# Shaping an antibody interface with a RelE/ParE family toxin

The target is a Methanosarcina RelE/ParE family toxin from a type II toxin-antitoxin system: MSFKVLIHPKVFEKVPVDRRDQIKDALQELKDPLPGGNKKEVKGSHKTVYRLRIGDFRILYEIDFERSEVLVFNIITAEQAHKKYNRFK

The starting binder is an antibody Fv with heavy and light variable domains: VH: EVTLKESGPALVKPTQTLTLTCTFSGFSLPLSRINVGWIRQPPGKALEWLANIYSNDDKYYNPSLKNRLTISKDTSKNQVVLTMTNMDPVDTATYYCARVGTSVIDVWGQGTMVTVSS VL: DIQMTQSPSSLSASVGDRVTITCLASEDVNVMLAWYQQKPGKAPKLLIYAISRLESGVPSRFSGSGSGTDYTLTISSLQPEDFATYYCQQSHSTPWTFGGGTKVEIK

Co-folded model of the target and the binder:
């Protein structure tokens, strides 16, 4: 199962330049977005979302199974992700 | 062809409970894999989101209406059901069910007009 | 709640005109911004999602742009079938909220 990974340039531009290649490689993993390993469902959000862990970053995304799409809507640090999980309860 | 169809009463008296059913057909995935929402539109007015139910059975409600709304799936009938208690004339609107995707409401039913009047 | 403020509330334009509709969010909607077209007596139809992604089957004359709190729907060359009301919508936080709509009339 291969999903189309969508990310707006404004989300990606927040990544420090020296980390962008690492994040680009991690985004390829979201072609298989299902939970497991470094991918986890985030409980307590305003809607069902997922995160992909990569180093000190968390890539936040939604899955649309019918459209076979993944929308990456944020890339944040582990500290910010902890606050985000609590905000989305 | 992918379709959603709302069904329920066209007329409801004040204080009664409205029950609306959304029936799905033509989808490639089962209802258990589909996220569903309800939206309403009073005549001549803007759209108002009511509730979502996600494939994992998580439910989200408009806070202004949350004590009045209940959303559920009946996967055996390919249906989603919305109930809204204590109806009032201000709740008169066209009610839509829809498929909810990633940051999108992409397939809408045709809508059903519900009038709340004595 | 995130308030979505559309402007203008209505406009009239000629076939072939460039039309621009704006949507201001009361806070950052985190790319979770969509645009819908609604013709009289019909359900809304998705045009654009994730700020700028065109839905399949939607003509390329429609485009979306913006970031943070400021968003724009553009129709590059207005056609007769574009007579409709247009809504922006955020799905960043509950309640999901819509703009008040922009009615586009063609002369």
């Amino acid at each position: 199962m291969s999903f189309k990974v969508l990310i707006h340039p404004k989300v990606f531009e927040k990544v420090p330049v020296d980390r962008r290649d690492q994040i680009k490689d991690a985004l390829q993993e979201l072609k298989d977005p299902l939970p497991g390993g470094n991918k986890k469902e985030v409980k307590g959000s305003h809607k069902t979302v997922y995160r992909l862990r990569i180093g000190d970053f968390r890539i936040l995304y939604e899955i649309d199974f019918e459209r076979s799409e993944v929308l990456v809507f944020n890339i944040i640090t582990a500290e910010q992700a902890h606050k985000k999980y609590n905000r989305f309860k | 062809e992918v379709t959603l169809k709302e069904s329920g009463p066209a007329l409801v008296k004040p204080t009664q409970t409205l029950t609306l059913t959304c029936t799905f057909s033509g989808f490639s995935l089962p209802l258990s894999r589909i996220n569903v929402g309800w939206i309403r539109q009073p005549p001549g007015k803007a759209l108002e989101w009511l509730a979502n139910i996600y494939s994992n059975d998580d439910k989200y409600y408009n806070p202004s209406l949350k004590n009045r709304l209940t959303i559920s799936k009946d996967t055996s009938k390919n249906q989603v059901v919305l109930t809204m208690t204590n109806m009032d004339p201000v709740d008169t609107a066209t009610y839509y069910c829809a498929r909810v995707g990633t940051s999108v409401i992409d397939v809408w039913g045709q809508g059903t007009m519900v009038t709340v009047s004595s | 709640d995130i308030q979505m403020t559309q402007s203008p509330s209505s406009l009239s334009a000629s076939v072939g005109d460039r039309v621009t509709i704006t949507c201001l969010a009361s806070e950052d909607v985190n790319v979770m911004l969509a645009w819908y077209q609604q013709k009289p007596g019909k359900a809304p139809k998705l045009l654009i999602y994730a700020i700028s992604r065109l839905e399949s089957g939607v003509p390329s004359r429609f485009s979306g742009s913006g970031s943070g709190t400021d968003y724009t729907l553009t129709i590059s060359s207005l056609q007769p079938e574009d007579f409709a009301t247009y809504y922006c919508q955020q799905s960043h936080s509950t309640p999901w909220t819509f703009g008040g709509g922009t009615k586009v009339e063609i002369k």

Numbering is sequential along each chain and follows no antibody scheme. The site includes target strands bearing hydrophobic L6, L71 and F73 and acidic E62, D64 and E69, along with loops bearing H8, H46, K47, E66 and R67.

All structures here are modeled, so every effect on binding is a prediction. Each mutant is built from and compared with the best design so far, and its changes carry forward only if it improves on that design.

## Heavy CDR3 and the light-chain contacts

When heavy T102R + light I51V is introduced, the complex is predicted to be weaker. Heavy T102 rests against target E62, I63, D64 and L71, while light I51 meets target H8. The mutant cannot be placed reliably, so its contacts are unknown. Arginine complements the acidic surface in charge, but may be too long for the space threonine fills.

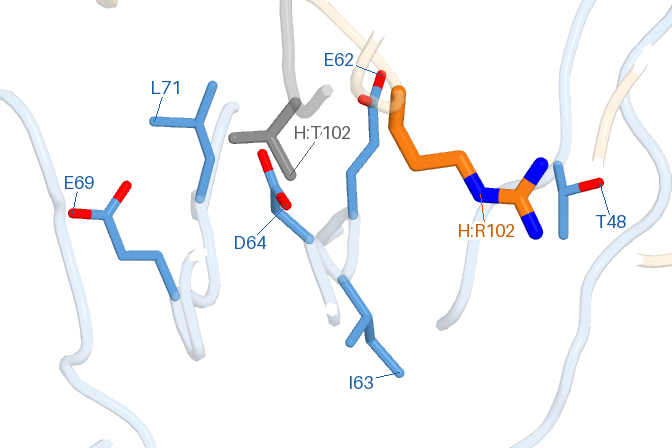
Heavy T102R is shown with target T48, E62, I63, D64, E69 and L71, with the old side chain gray, the new one orange and target residues blue. Here and below, any dashes link polar atoms that lie close in one sampled model; the discussion ignores those that don't recur across predictions.

What light N30F + light Y49N produces is much weaker predicted binding. Light N30 hydrogen-bonds to the backbone of target F73, and light Y49, a framework residue, bonds to target R67 and E69. No dependable model of the new complex emerges. A phenylalanine side chain cannot make the first bond, however, and asparagine is probably too short for the others.

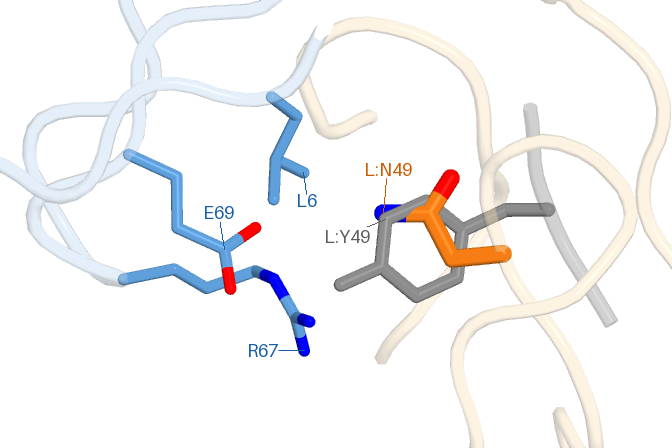
Light Y49N is shown with target L6, R67 and E69.

Prediction places heavy T102K + light N30Q far below the best design so far. The binding arrangement is again uncertain. Lysine, like arginine, may crowd the site around target E62 and D64, and glutamine's extra carbon may misalign the amide that bonds to target F73.

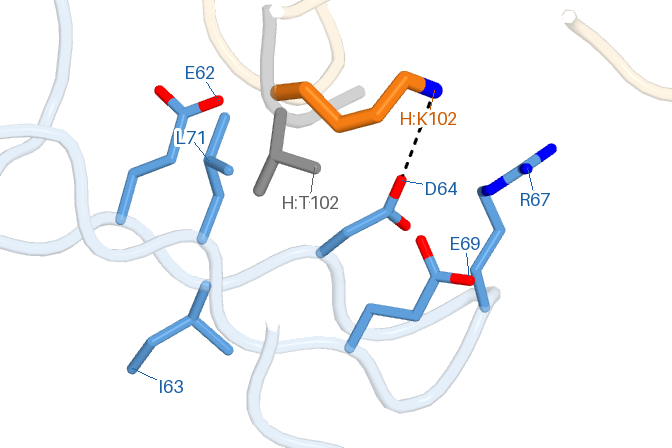
Heavy T102K is shown with target E62, I63, D64, R67, E69 and L71.

## Light CDR2 and heavy CDR1

The computed outcome of light R53F + light H92Y is a large improvement. Light R53 touches target L6 but holds a positive charge near target K4. Phenylalanine removes that charge and lies across target L6, I7 and H8, plausibly trading repulsion for broader packing. Light position 92 only grazes the target before and after. Elsewhere, heavy D58 also loses an unfavorable approach to target E41. Neither change is tested alone, and both carry forward.

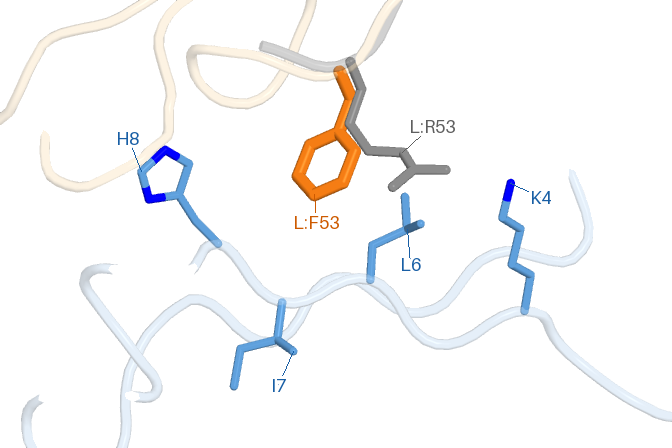
Light R53F is shown with target K4, L6, I7 and H8.

When heavy L29S + heavy D58G is introduced, predicted binding is about the same. Serine keeps the backbone hydrogen bond to target E66 and exchanges leucine's packing for a further hydrogen bond, possibly an even trade. Heavy position 58 has no consistent target contact as either residue. The pair is not kept.

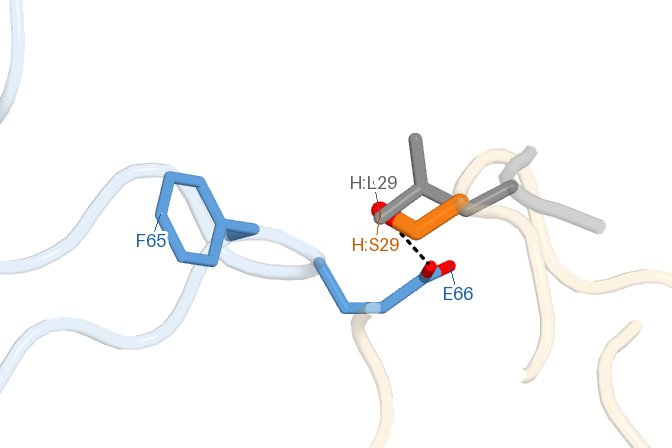
Heavy L29S is shown with target F65 and E66.

What heavy L29S + heavy V100L produces is tighter predicted binding. Serine bonds to target E66 as in the previous mutant, and heavy position 100 makes no lasting contact with either side chain. Its neighbors shift, though: heavy R99 moves its salt bridge from target E66 to D64, and heavy T102 trades hydrogen bonds for packing against target D64 and L71. Leucine may help by reshaping the loop, although the T102 shift also appears in the previous mutant and cannot alone explain the gain. Both changes carry forward.

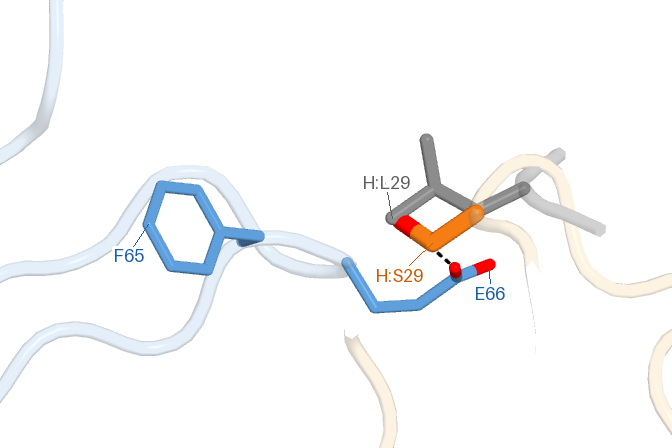
Heavy L29S in this mutant is shown beside target F65 and E66.

## Light CDR1 and target F73

Light N30L + light Y92K is predicted to fall far below the best design so far. Leucine resembles asparagine in size but lacks its amide, and the bond to the target F73 backbone disappears. Light Y92, which now rests against target K89, gives way to a lysine that loses this contact, perhaps through charge repulsion.

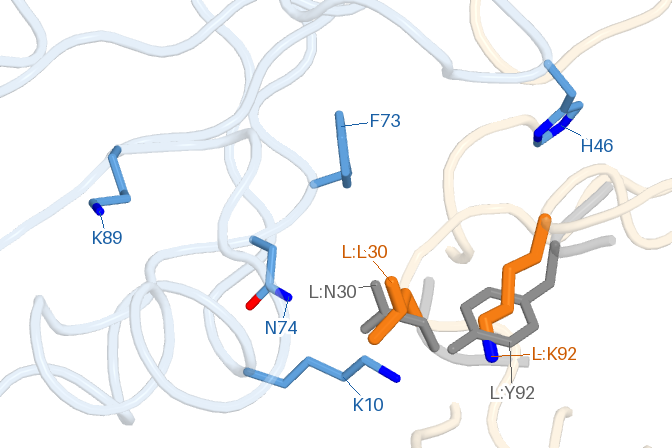
Light N30L + light Y92K is shown with target K10, H46, F73, N74 and K89.

The expected outcome of heavy D106G + light N30S is a loss of affinity. Glycine removes a salt bridge to target R67, and the shorter serine no longer bonds to the target F73 backbone. Any relief of repulsion between heavy D106 and target D64 seems insufficient to compensate.

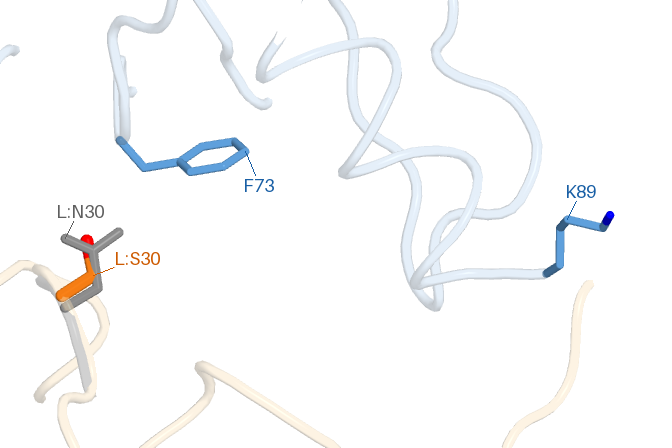
Light N30S is shown with target F73 and K89.

When light V31T + light F53N is introduced, the modeled complex is much weaker. Light V31 nestles among target H8, K10, V11 and F73, whereas threonine, similar in shape but polar, makes only glancing contact. Asparagine at light 53 surrenders nearly all the ring's packing. Both patches appear to suit nonpolar side chains.

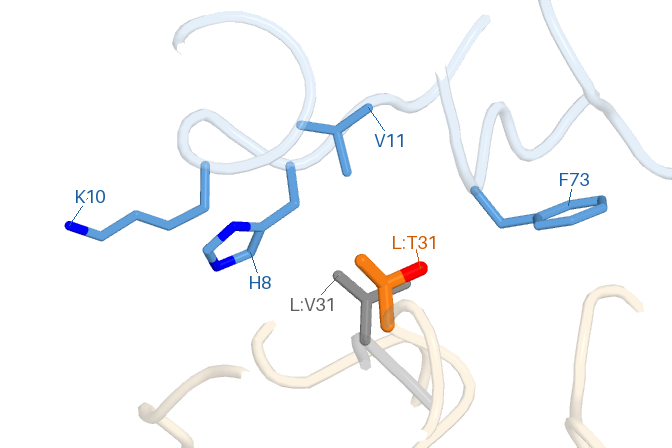
Light V31T is shown with target H8, K10, V11 and F73.

## The target strands and the E66 loop

What heavy S103D + light W96F produces is a large drop in predicted binding. Heavy S103 hydrogen-bonds to target K47 and E62, and light W96 both touches and bonds to target H46. The mutant's placement is unresolved, but aspartate would probably repel E62, and phenylalanine lacks tryptophan's hydrogen-bond donor.

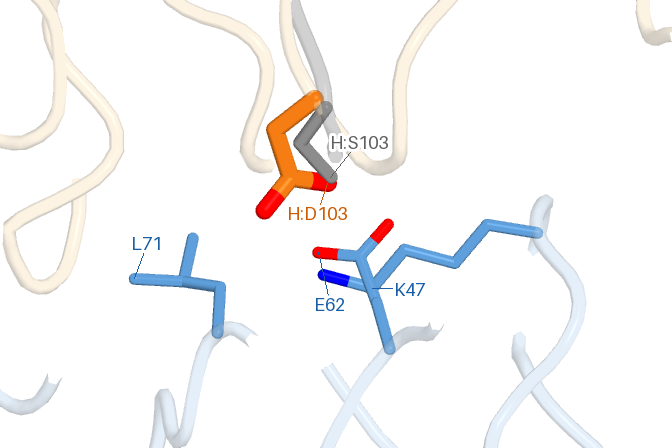
Heavy S103D, overlaid on the earlier design's pose, is shown with target K47, E62 and L71.

Prediction places light Y49W + light F53L below the best design so far. Tryptophan lies against target L6 and L71 but gives up tyrosine's bonds to target R67 and E69. Leucine only brushes target L6, where phenylalanine spans L6 to H8. Hydrophobic character alone seems inadequate here without the matching shape and polar groups.

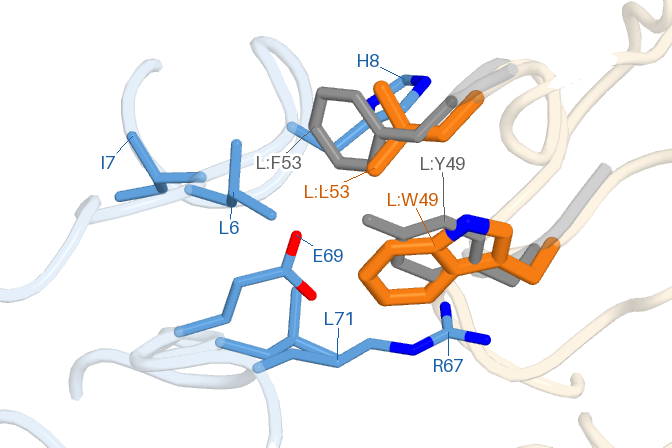
Light Y49W + light F53L is shown with target L6, I7, H8, R67, E69 and L71.

The computed outcome of heavy S28R + heavy S103H is a large loss. Arginine still bonds to target E66, with its side chain now reaching the backbone. Histidine keeps a bond to target E62 and adds packing, but loses serine's backbone bond to E62 and its bond to target K47. Other contacts with target H46 and K47 also vanish, suggesting that added bulk disturbs the fit of that loop.

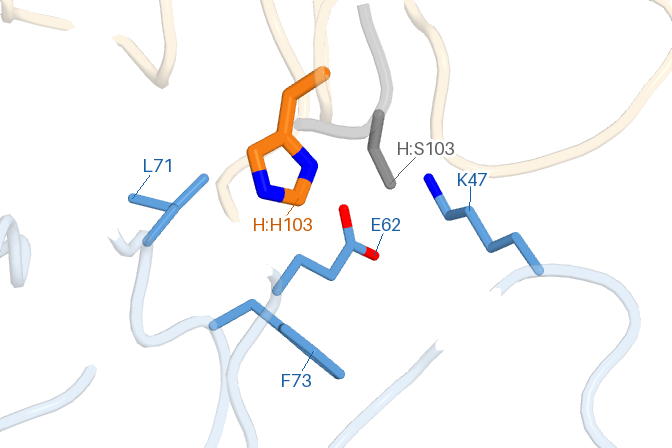
Heavy S103H is shown with target K47, E62, L71 and F73.

When heavy R99Y + heavy S103N is introduced, the complex is expected to be far weaker. There is no trustworthy structure to inspect. Tyrosine cannot replace arginine's salt bridge to target D64, and asparagine may be too large for serine's place beside target K47 and E62.

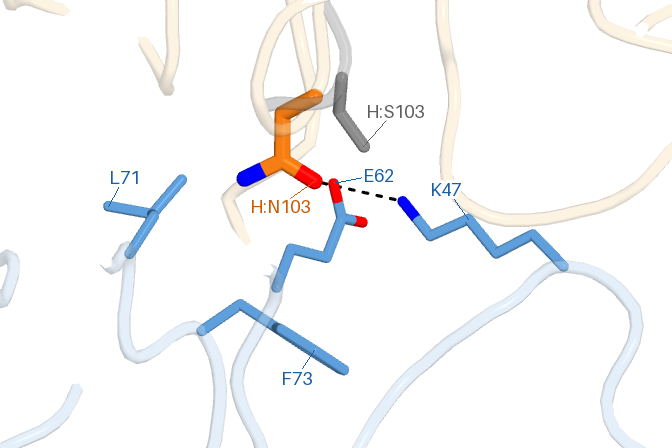
Heavy S103N is shown with target K47, E62, L71 and F73.

What heavy S28P + heavy S29L produces is much weaker modeled binding. Both serines hold target E66 through backbone and side-chain hydrogen bonds. Proline, which has neither a backbone NH nor a hydroxyl, loses contact, and the restored leucine leans on target F65 and E66 without bonding. Dismantling this polar cradle is a likely cause.

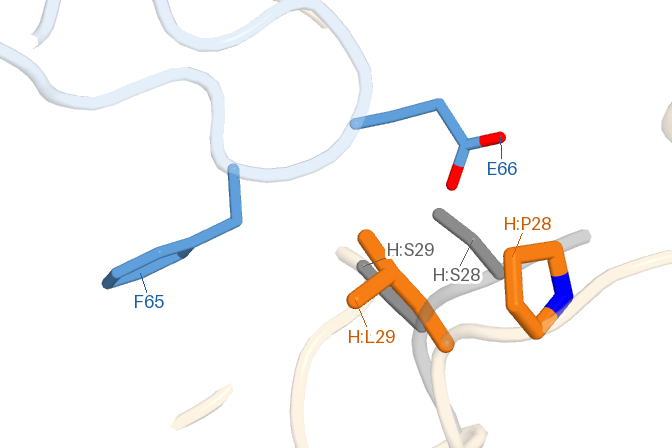
Heavy S28P + heavy S29L is shown with target F65 and E66.

Heavy S28G + light F53H is predicted to rank far below the best design so far. Its contacts cannot be assigned with confidence. Glycine removes a hydroxyl that bonds to target E66 and may loosen the loop, while histidine offers a smaller, more polar ring to target L6, I7 and H8.

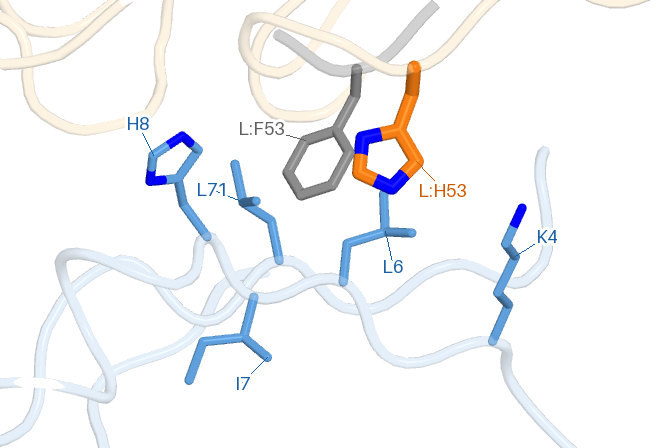
Light F53H is shown with target K4, L6, I7, H8 and L71.

The predicted outcome of heavy S29N + heavy T102S is a large loss. Asparagine preserves the bonds to target E66, but serine, lacking threonine's methyl group, loses contact with target I63 and D64. The heavy R99 salt bridge also returns from target D64 to E66. An underfilled site at heavy 102 may contribute, though the two changes cannot be separated.

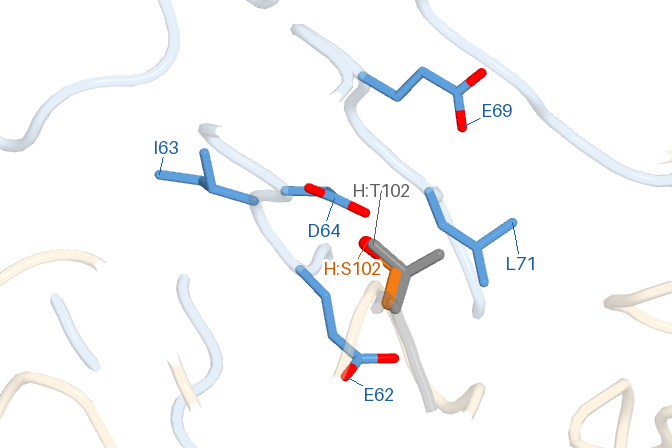
Heavy T102S is shown with target E62, I63, D64, E69 and L71.

## The whole interface

The best design overall carries heavy L29S + heavy V100L + light R53F + light H92Y and is predicted to bind far better than the start: VH: EVTLKESGPALVKPTQTLTLTCTFSGFSSPLSRINVGWIRQPPGKALEWLANIYSNDDKYYNPSLKNRLTISKDTSKNQVVLTMTNMDPVDTATYYCARLGTSVIDVWGQGTMVTVSS VL: DIQMTQSPSSLSASVGDRVTITCLASEDVNVMLAWYQQKPGKAPKLLIYAISFLESGVPSRFSGSGSGTDYTLTISSLQPEDFATYYCQQSYSTPWTFGGGTKVEIK

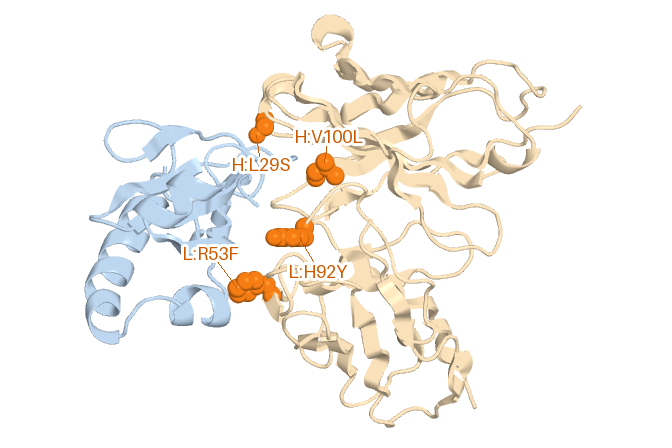
The final complex is shown with the target pale blue, the binder pale orange and side chains that differ from the start as orange spheres.

Because the changes come in pairs, preferences at single positions remain inferences. On the light chain, the predictions favor nonpolar packing: F53 across target L6, I7 and H8, and V31 against target V11 and F73. They also favor N30 for its bond to the target backbone, Y49 for its bonds to target R67 and E69, Y92 beside target K89, and W96 at target H46.

On the heavy chain, they favor small hydrogen-bonding residues: S28 and S29 around target E66, and S103 at target K47 and E62. Compact, branched T102 fits against the strands, R99 and D106 pair with target D64 and R67 respectively, and L100 may support the loop indirectly.

The predictions disfavor long cationic side chains at heavy 102, larger or acidic ones at heavy 103, polar replacements at light 31 and 53, and hydrophobic replacements that erase hydrogen bonds to the target.